Shaping a minibinder for a dihydroorotate dehydrogenase domain

The target is a dihydroorotate dehydrogenase catalytic domain-containing protein from Cytophagales: MQLGPSLTLQNPVCLAAAPWQLPDGLGYEHLGAIFTKTVIMEPRPGSRGEGIIKVADASLLNTTDRRTDGAEQLVQEHLPQLRRHHVPVLVSITAPGIPGFRKIARYLAREAAGQIAGVEVYISSASTEKGFELTPRFVREAVEAVRNELGPDLALIVKLPPWPDHVRALGLAAQQGGATALAASNTLKALHLPEAGDPILGGLSGEALRPIALRCVYELAHDEQIKLPVIGTGGIFTAQHVRDYLRCGAAAVQVATGEWLEPGLSGRLATEWSETASEPETADNSAATWNS

The starting design is a helical minibinder of 88 residues: EEKKDYTYEIKDIISMALILADYVGVKPDEDAEYLKKLINKIEIILSKKELKEFLKRVERIAKKIEKKAGPNMVGKIKIEMKELKKKM

Computed backbone of the complex, before any changes:
Amino acid sequence: MQLGPSLTLQNPVCLAAAPWQLPDGLGYEHLGAIFTKTVIMEPRPGSRGEGIIKVADASLLNTTDRRTDGAEQLVQEHLPQLRRHHVPVLVSITAPGIPGFRKIARYLAREAAGQIAGVEVYISSASTEKGFELTPRFVREAVEAVRNELGPDLALIVKLPPWPDHVRALGLAAQQGGATALAASNTLKALHLPEAGDPILGGLSGEALRPIALRCVYELAHDEQIKLPVIGTGGIFTAQHVRDYLRCGAAAVQVATGEWLEPGLSGRLATEWSETASEPETADNSAATWNS
Amino acid sequence: EEKKDYTYEIKDIISMALILADYVGVKPDEDAEYLKKLINKIEIILSKKELKEFLKRVERIAKKIEKKAGPNMVGKIKIEMKELKKKM
Repeated sequence: MQLGPSLTLQNPVCLAAAPWQLPDGLGYEHLGAIFTKTVIMEPRPGSRGEGIIKVADASLLNTTDRRTDGAEQLVQEHLPQLRRHHVPVLVSITAPGIPGFRKIARYLAREAAGQIAGVEVYISSASTEKGFELTPRFVREAVEAVRNELGPDLALIVKLPPWPDHVRALGLAAQQGGATALAASNTLKALHLPEAGDPILGGLSGEALRPIALRCVYELAHDEQIKLPVIGTGGIFTAQHVRDYLRCGAAAVQVATGEWLEPGLSGRLATEWSETASEPETADNSAATWNS
Repeated sequence: EEKKDYTYEIKDIISMALILADYVGVKPDEDAEYLKKLINKIEIILSKKELKEFLKRVERIAKKIEKKAGPNMVGKIKIEMKELKKKM
């Protein structure tokens, strides 16, 4: 499956929000690609409290004031560790607005040249709580800014919000801006009420998100105007969940919360896919569709 | 003893330990109760002696997780503990 001019995946199973180091022997070499944790140009240390909260079975809340790493540390320290697995690495980025997206894209184009297969733009209203509204125009312009700084050869993936009613318009805008693939979905804005103290804001991930992310993938993959491959993200814990996303029209999937909760999960799922796909009598229709 | 601020490092380690223990079905014990109290503090400022005690409690929880769900489940915890030890 091709996600960009110079990016073809060996396996539909990818890892997102990758930890800094991934141990050898867990099958990570079978992944289609590794996406980093989301970085910003200048690191943000966070302001208080827990960065991650359990809110339901296999479902987490990533708090809005969570520590966020900077692009320089990622290039100098994180990329070398991830590249040891010999699979494509993409950098997930966010910024407070279009000038910020231009700045971090320019930095990566200069300082990560030859080390990355592409960039994933994490467009989130969480970073814009007092900034911009997420519209098709904003998405197109942000993607154009990143595309212009990266040049034509790198993959450019856009991670879309979990908004089934709006995701097609945003996906089309990302395509018009020069994206080479779409990912659905980002975390869902949510809230946790502790017994005492103020409400805690964040993004819902994991099992609770899966039905919503599946719907977003379905909407994107079945829109006649959207020609881009779609990556399914949200609540992937099993090989059946991988097949469910492919059945909805995803070209690939990203494991994130499942890997956080079960280290090694993405490598295991990728390994199982490779073994099942090579055995014709045990392969299901999802593998045949993906290869076609 | 000299005390240092390890708030972010410690909260990340506690979150991993407590969430993973719950995920695999390890029942809470006195170490988990200690960590729950510690993570609720706004700032976590520990002496070297207190940090070593914290690490011992996390290690005991990690061993229970490992026994129930295998060594891969604790790899991330062990990496973060090692990085924290380097800062001592």

The target site combines a polar loop around P45 and E50, strands carrying I52, K54 and L60, and the helical residues W260 and L261. The binder's first helix spans these regions, with help from its second and fourth. All structures and binding effects described here are predicted by computer, not measured in a lab. Each trial edits the working design, the best variant so far, and is compared with it.

Trial 1. What do N40K in binder helix 2 and V74T in helix 4 do? Result: the variant ranks better and becomes the working design. Neither position holds a steady target contact before or after. Elsewhere, binder T7 and K11 gain hydrogen bonds to target R48, which may account for the improvement, though the contacts do not show how either edit brings this about.

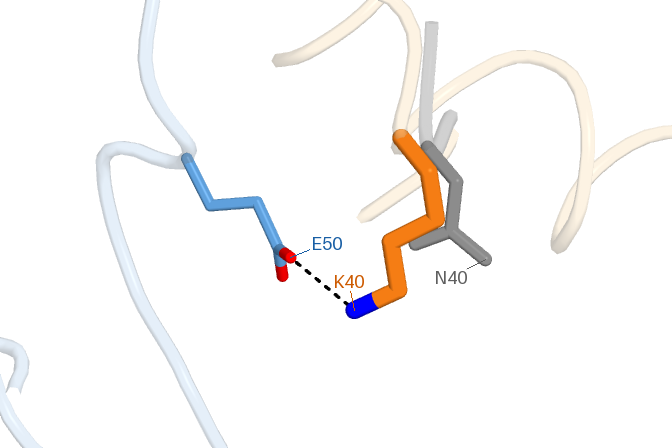
N40K is shown with target E50, the old side chain in gray, the new one in orange and the target in blue. Dashes in these pictures mark polar contacts in a single prediction; the text follows the consensus of the predictions, so the two can differ.

Trial 2. What happens with T74V and K76R, both in helix 4? Result: the modelled interaction gets stronger, and both edits are kept. Binder position 74, valine again, still has no steady partner. At binder position 76, lysine's hydrogen bond to the target W260 backbone gives way to an arginine lying against target P19, near the like charge of target K37. That is no obvious gain, but binder Y8 also picks up a hydrogen bond to the target P45 backbone, which may help.

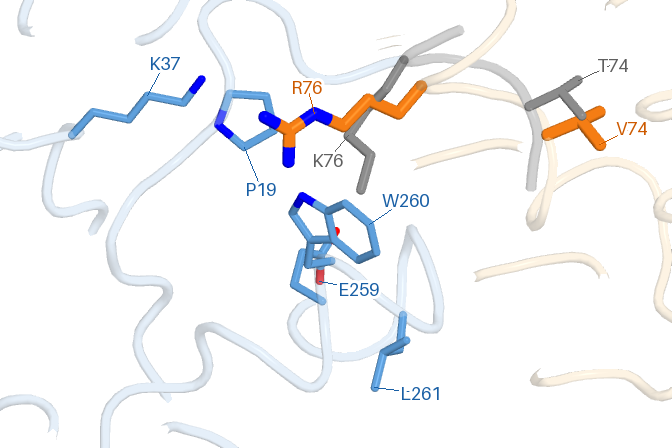
K76R and T74V are shown with target P19, K37, E259, W260 and L261.

Trial 3. How does the design fare with I10V in helix 1 and M73K in helix 4? Result: it ranks worse, so the edits are dropped. Binder position 10 has no lasting contact either way. Binder M73 rests against target E262 and P263, whereas lysine keeps only E262 and forms no salt bridge. Losing the nonpolar contact with the proline is a plausible cost.

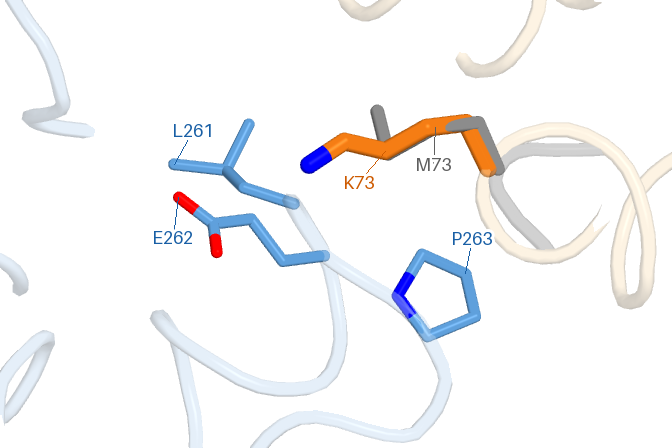
M73K is shown with target L261, E262 and P263.

Trial 4. What about E9S and K11M in helix 1? Result: the modelled interaction gets much weaker, and neither edit stays. Binder E9 only grazes target R67, but binder K11 lies along target R48 and hydrogen-bonds to its backbone. Methionine's side chain cannot donate that bond and merely brushes target G49. Binder T7 and Y8 also lose hydrogen bonds to this loop, suggesting that the lysine helps hold its neighbors in place.

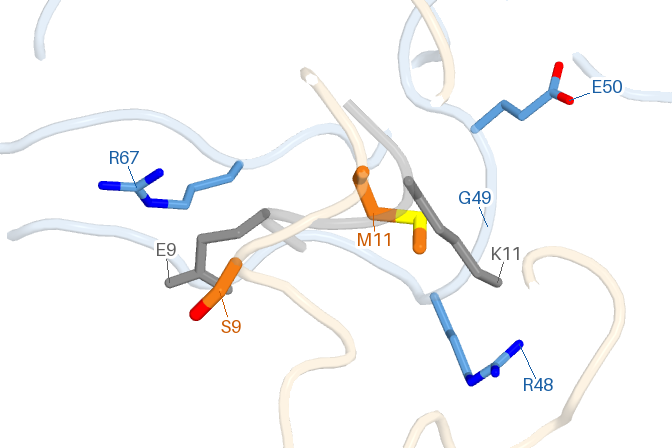
K11M and E9S are shown with target R48, G49, E50 and R67.

Trial 5. What follows from I19E and Y23E, farther along helix 1? Result: the variant ranks far worse and is set aside. In the working design, binder I19 nestles among target I52, I53, L60 and W260, while binder Y23 meets target L261 and hydrogen-bonds to E262. The edited binder cannot be placed reliably, probably because charged glutamates are costly to bury against such a greasy surface.

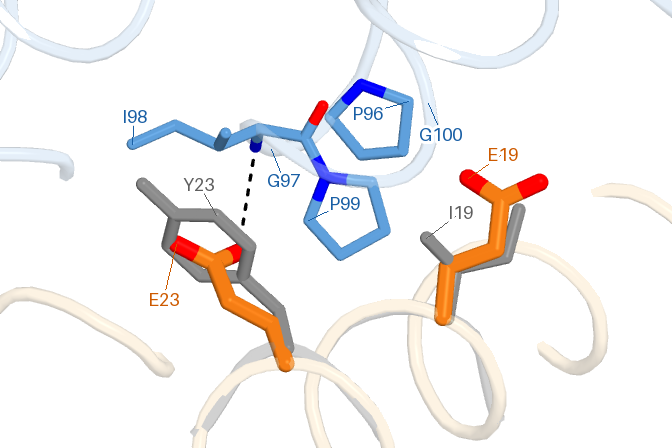
I19E and Y23E are shown with target P96, G97, I98, P99 and G100, the old binder overlaid on the new pose.

Trial 6. What if I19E is paired with K11D? Result: this also ranks far worse, leaving the working design unchanged. The binder's position is again uncertain. Aspartate cannot supply lysine's hydrogen bond to the target R48 backbone, and glutamate brings charge to the hydrophobic patch around target I52. Either could be enough.

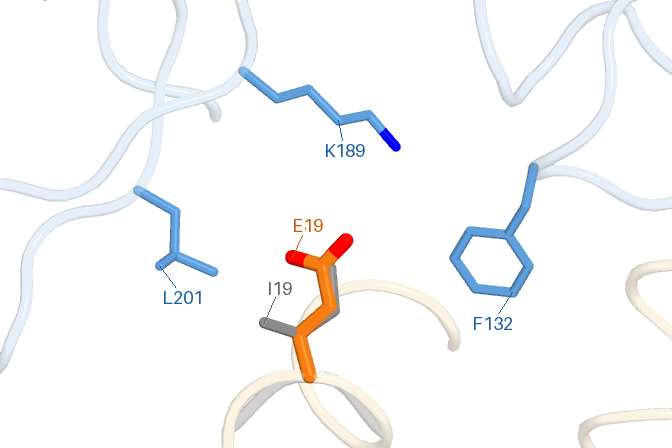
I19E is shown with target F132, K189 and L201, the old binder overlaid on the new pose.

Trial 7. How do K11L in helix 1 and I39K in helix 2 compare? Result: the modelled interaction becomes much weaker, and both are dropped. Binder K39 keeps isoleucine's contact with target E50 and adds a salt bridge. Binder L11, however, sits against target G49 with no hydrogen bond to R48. The new charge pair apparently cannot make up for what is lost.

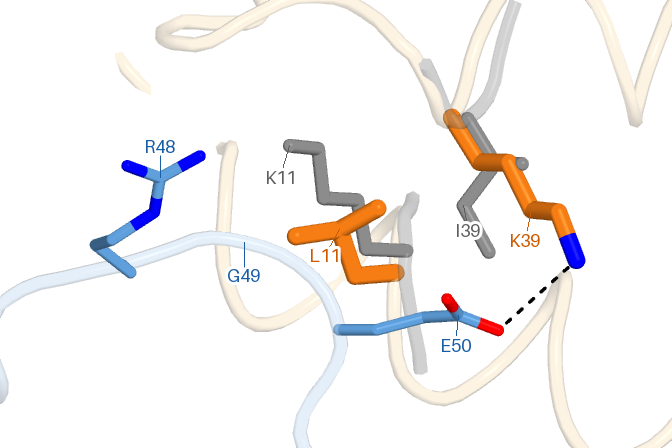
K11L and I39K are shown with target R48, G49 and E50.

Trial 8. What comes of T7W in helix 1 with M73L in helix 4? Result: the pair ranks far worse and is not kept. Binder T7 normally hydrogen-bonds to target R48, and binder M73 meets target E262 and P263. Tryptophan may be too bulky for threonine's place, but without a dependable pose the two effects cannot be separated.

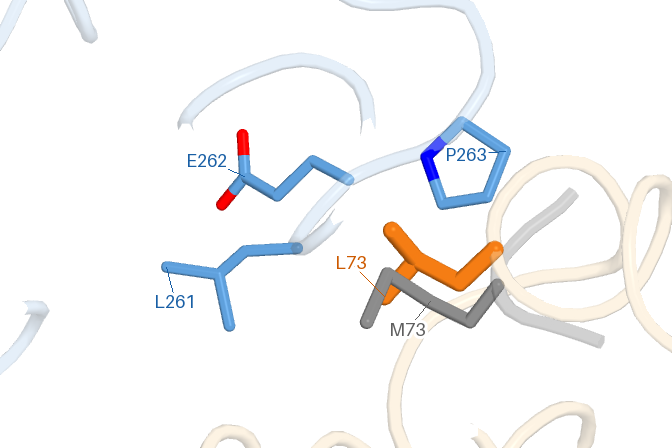
M73L is shown with target L261, E262 and P263.

Trial 9. What do Y8T and D22W, near opposite ends of helix 1, change? Result: the variant ranks far worse and is discarded. Binder Y8 hydrogen-bonds to the target backbone at P45 and G46 and leans on R48 and R67, while the shorter threonine holds none of these. Binder W22 gives up aspartate's salt bridge to target K54 and, in a different pose, meets the target around P19, E259 and W260. These new contacts seem a poor exchange for the old ones.

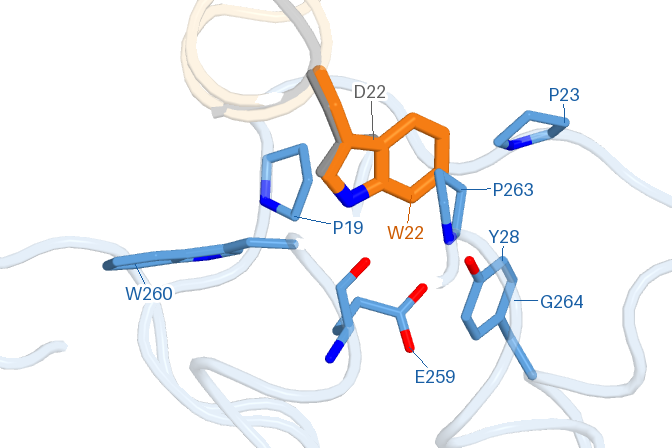
D22W is shown with target P19, P23, Y28, E259, W260 and P263, the old binder overlaid on the new pose.

Trial 10. What about T7S in helix 1 and I42E in a binder loop? Result: the modelled interaction weakens, so the working design stands. Serine keeps a hydroxyl yet loses threonine's hydrogen bond to target R48, perhaps because threonine's methyl group helps orient it. Binder E42, like the isoleucine before it, only skims that arginine despite its opposite charge. Binder Y8 also loses its bond to target P45.

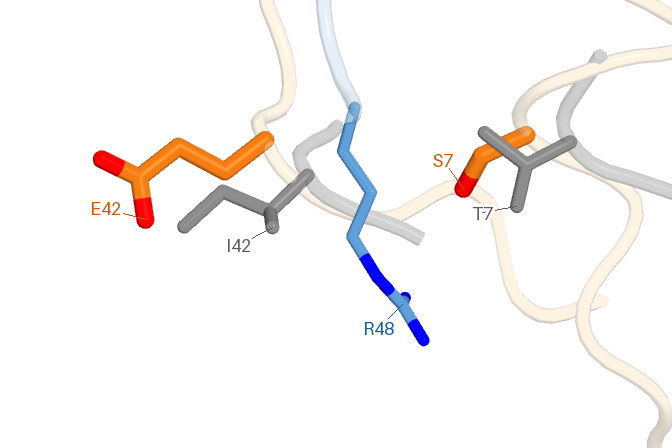
T7S and I42E are shown with target R48.

Trial 11. How does the design respond to I42W and M73W? Result: it ranks far worse, and neither is carried forward. Binder W42 makes fuller contact with target R48, and binder W73 adds target L261 to methionine's partners. Meanwhile, binder Y23 loses its contact and hydrogen bond with target E262. The large ring at binder position 73 may disturb that tyrosine, although the edit is not tested alone.

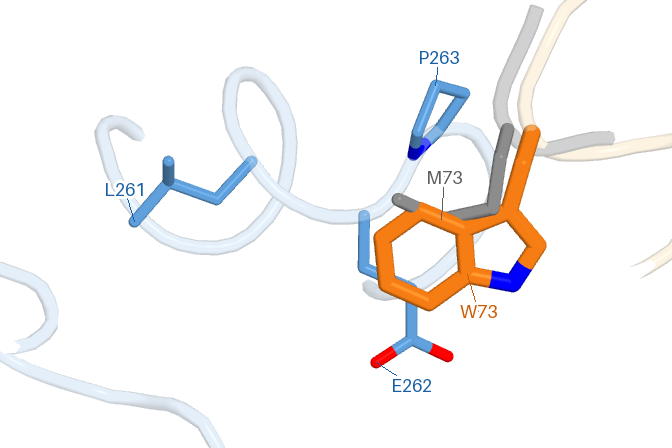
M73W is shown with target L261, E262 and P263.

Trial 12. What happens with the uncharged edits I19M and Y23N? Result: the variant ranks far worse and is dropped. No trustworthy pose emerges to replace the contacts around target I52, W260 and L261. Avoiding charge is evidently not enough here, and isoleucine's branched shape, tyrosine's ring or both probably matter.

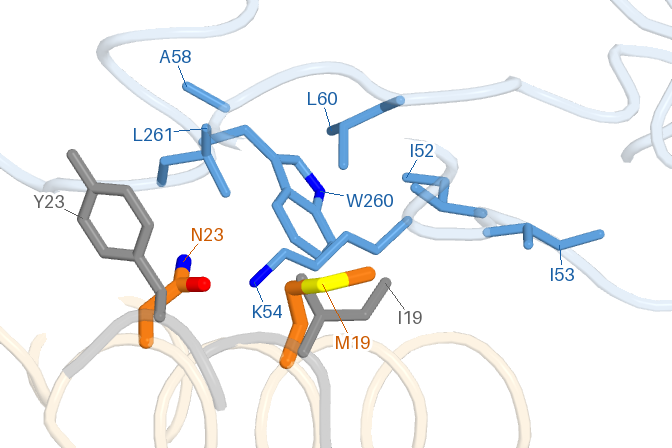
I19M and Y23N are shown with target I52, I53, L60, W260 and L261.

Trial 13. What is the effect of D22M in helix 1 and E43N in the binder loop? Result: the modelled interaction gets far weaker, and the edits are left behind. Binder D22 forms a salt bridge with target K54, while binder E43 has only a glancing contact with target R48. The new placement is unreliable, but removing the salt bridge looks the likelier cause, in line with trial 9.

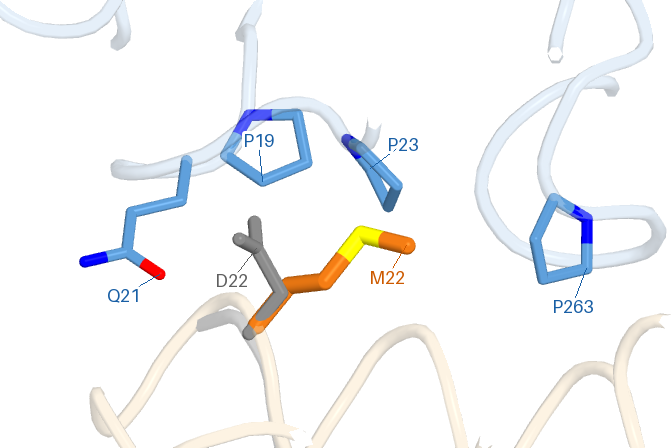
D22M is shown with target P19, Q21, P23 and P263, the old binder overlaid on the new pose.

Trial 14. What is the effect of I42Y in that loop and R76Y in helix 4? Result: the variant ranks far better and becomes the working design. Binder Y42 settles against target R48, which isoleucine only brushed. Binder Y76 keeps arginine's contact with target P19, extends to L22, P23, E259 and P263, and hydrogen-bonds to Y28 and E259. A neutral ring with a polar tip seems well suited to this proline-rich pocket, and it removes the positive charge near target K37. The contacts point mainly to R76Y, but the gain belongs to the pair.

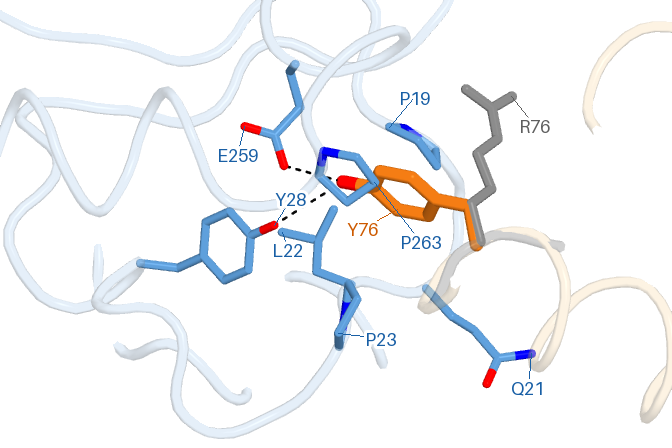
R76Y is shown with target P19, L22, P23, Y28, E259 and P263.

Trial 15. Where do S15Y in helix 1 and M73L lead? Result: the design ranks far worse, and neither edit is kept. Binder S15 lies lightly against target E50, I52 and W260, so tyrosine may lack room. The pose is too uncertain to confirm this, and M73L, which replaces the methionine beside target P263 as in trial 8, may also contribute.

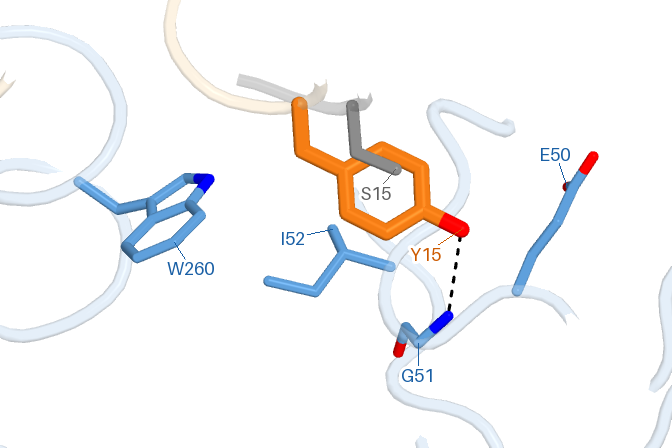
S15Y is shown with target E50, G51, I52 and W260.

Trial 16. What do L20K in helix 1 and M73S do? Result: the modelled interaction is much weaker, so both are dropped. Binder K20 keeps leucine's contact with target L261 and adds a hydrogen bond to its backbone, but brings charge to a hydrophobic spot. Binder S73 loses target E262 and scarcely reaches P263. Poorer nonpolar packing at either position could explain the fall.

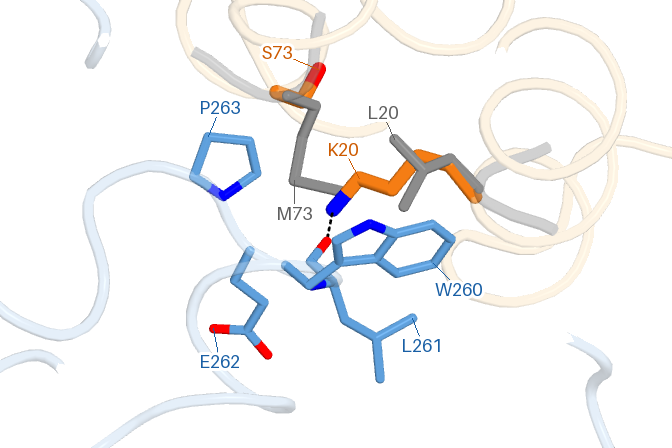
L20K and M73S are shown with target W260, L261, E262 and P263.

The best design overall comes from trial 14, carries N40K, I42Y and K76Y relative to the start, and ranks far better than it: EEKKDYTYEIKDIISMALILADYVGVKPDEDAEYLKKLIKKYEIILSKKELKEFLKRVERIAKKIEKKAGPNMVGYIKIEMKELKKKM

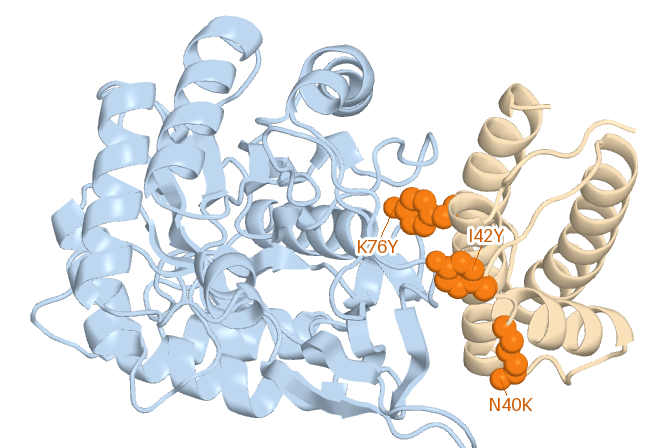
The final complex is shown with the target in pale blue, the binder in pale orange and the side chains that differ from the start as orange spheres.

So what does this target want? At the target loop around R48, the predictions favor hydrogen bonds from binder T7, Y8 and K11, with Y42 alongside. Over the hydrophobic patch around target I52, W260 and L261, they favor nonpolar binder I19 and L20 and aromatic Y23, flanked by acidic D22 to pair with target K54. In binder helix 4, they favor flexible, nonpolar M73 and a tyrosine at 76 that both fills the pocket by target P19 and hydrogen-bonds within it.

The predictions disfavor charge on the hydrophobic patch, nonpolar replacements for binder K11 or D22, shorter side chains at binder positions 8, 23 or 73, and large rings at 7, 15 or 73. Because the edits come in pairs, each of these preferences is an inference about a single position.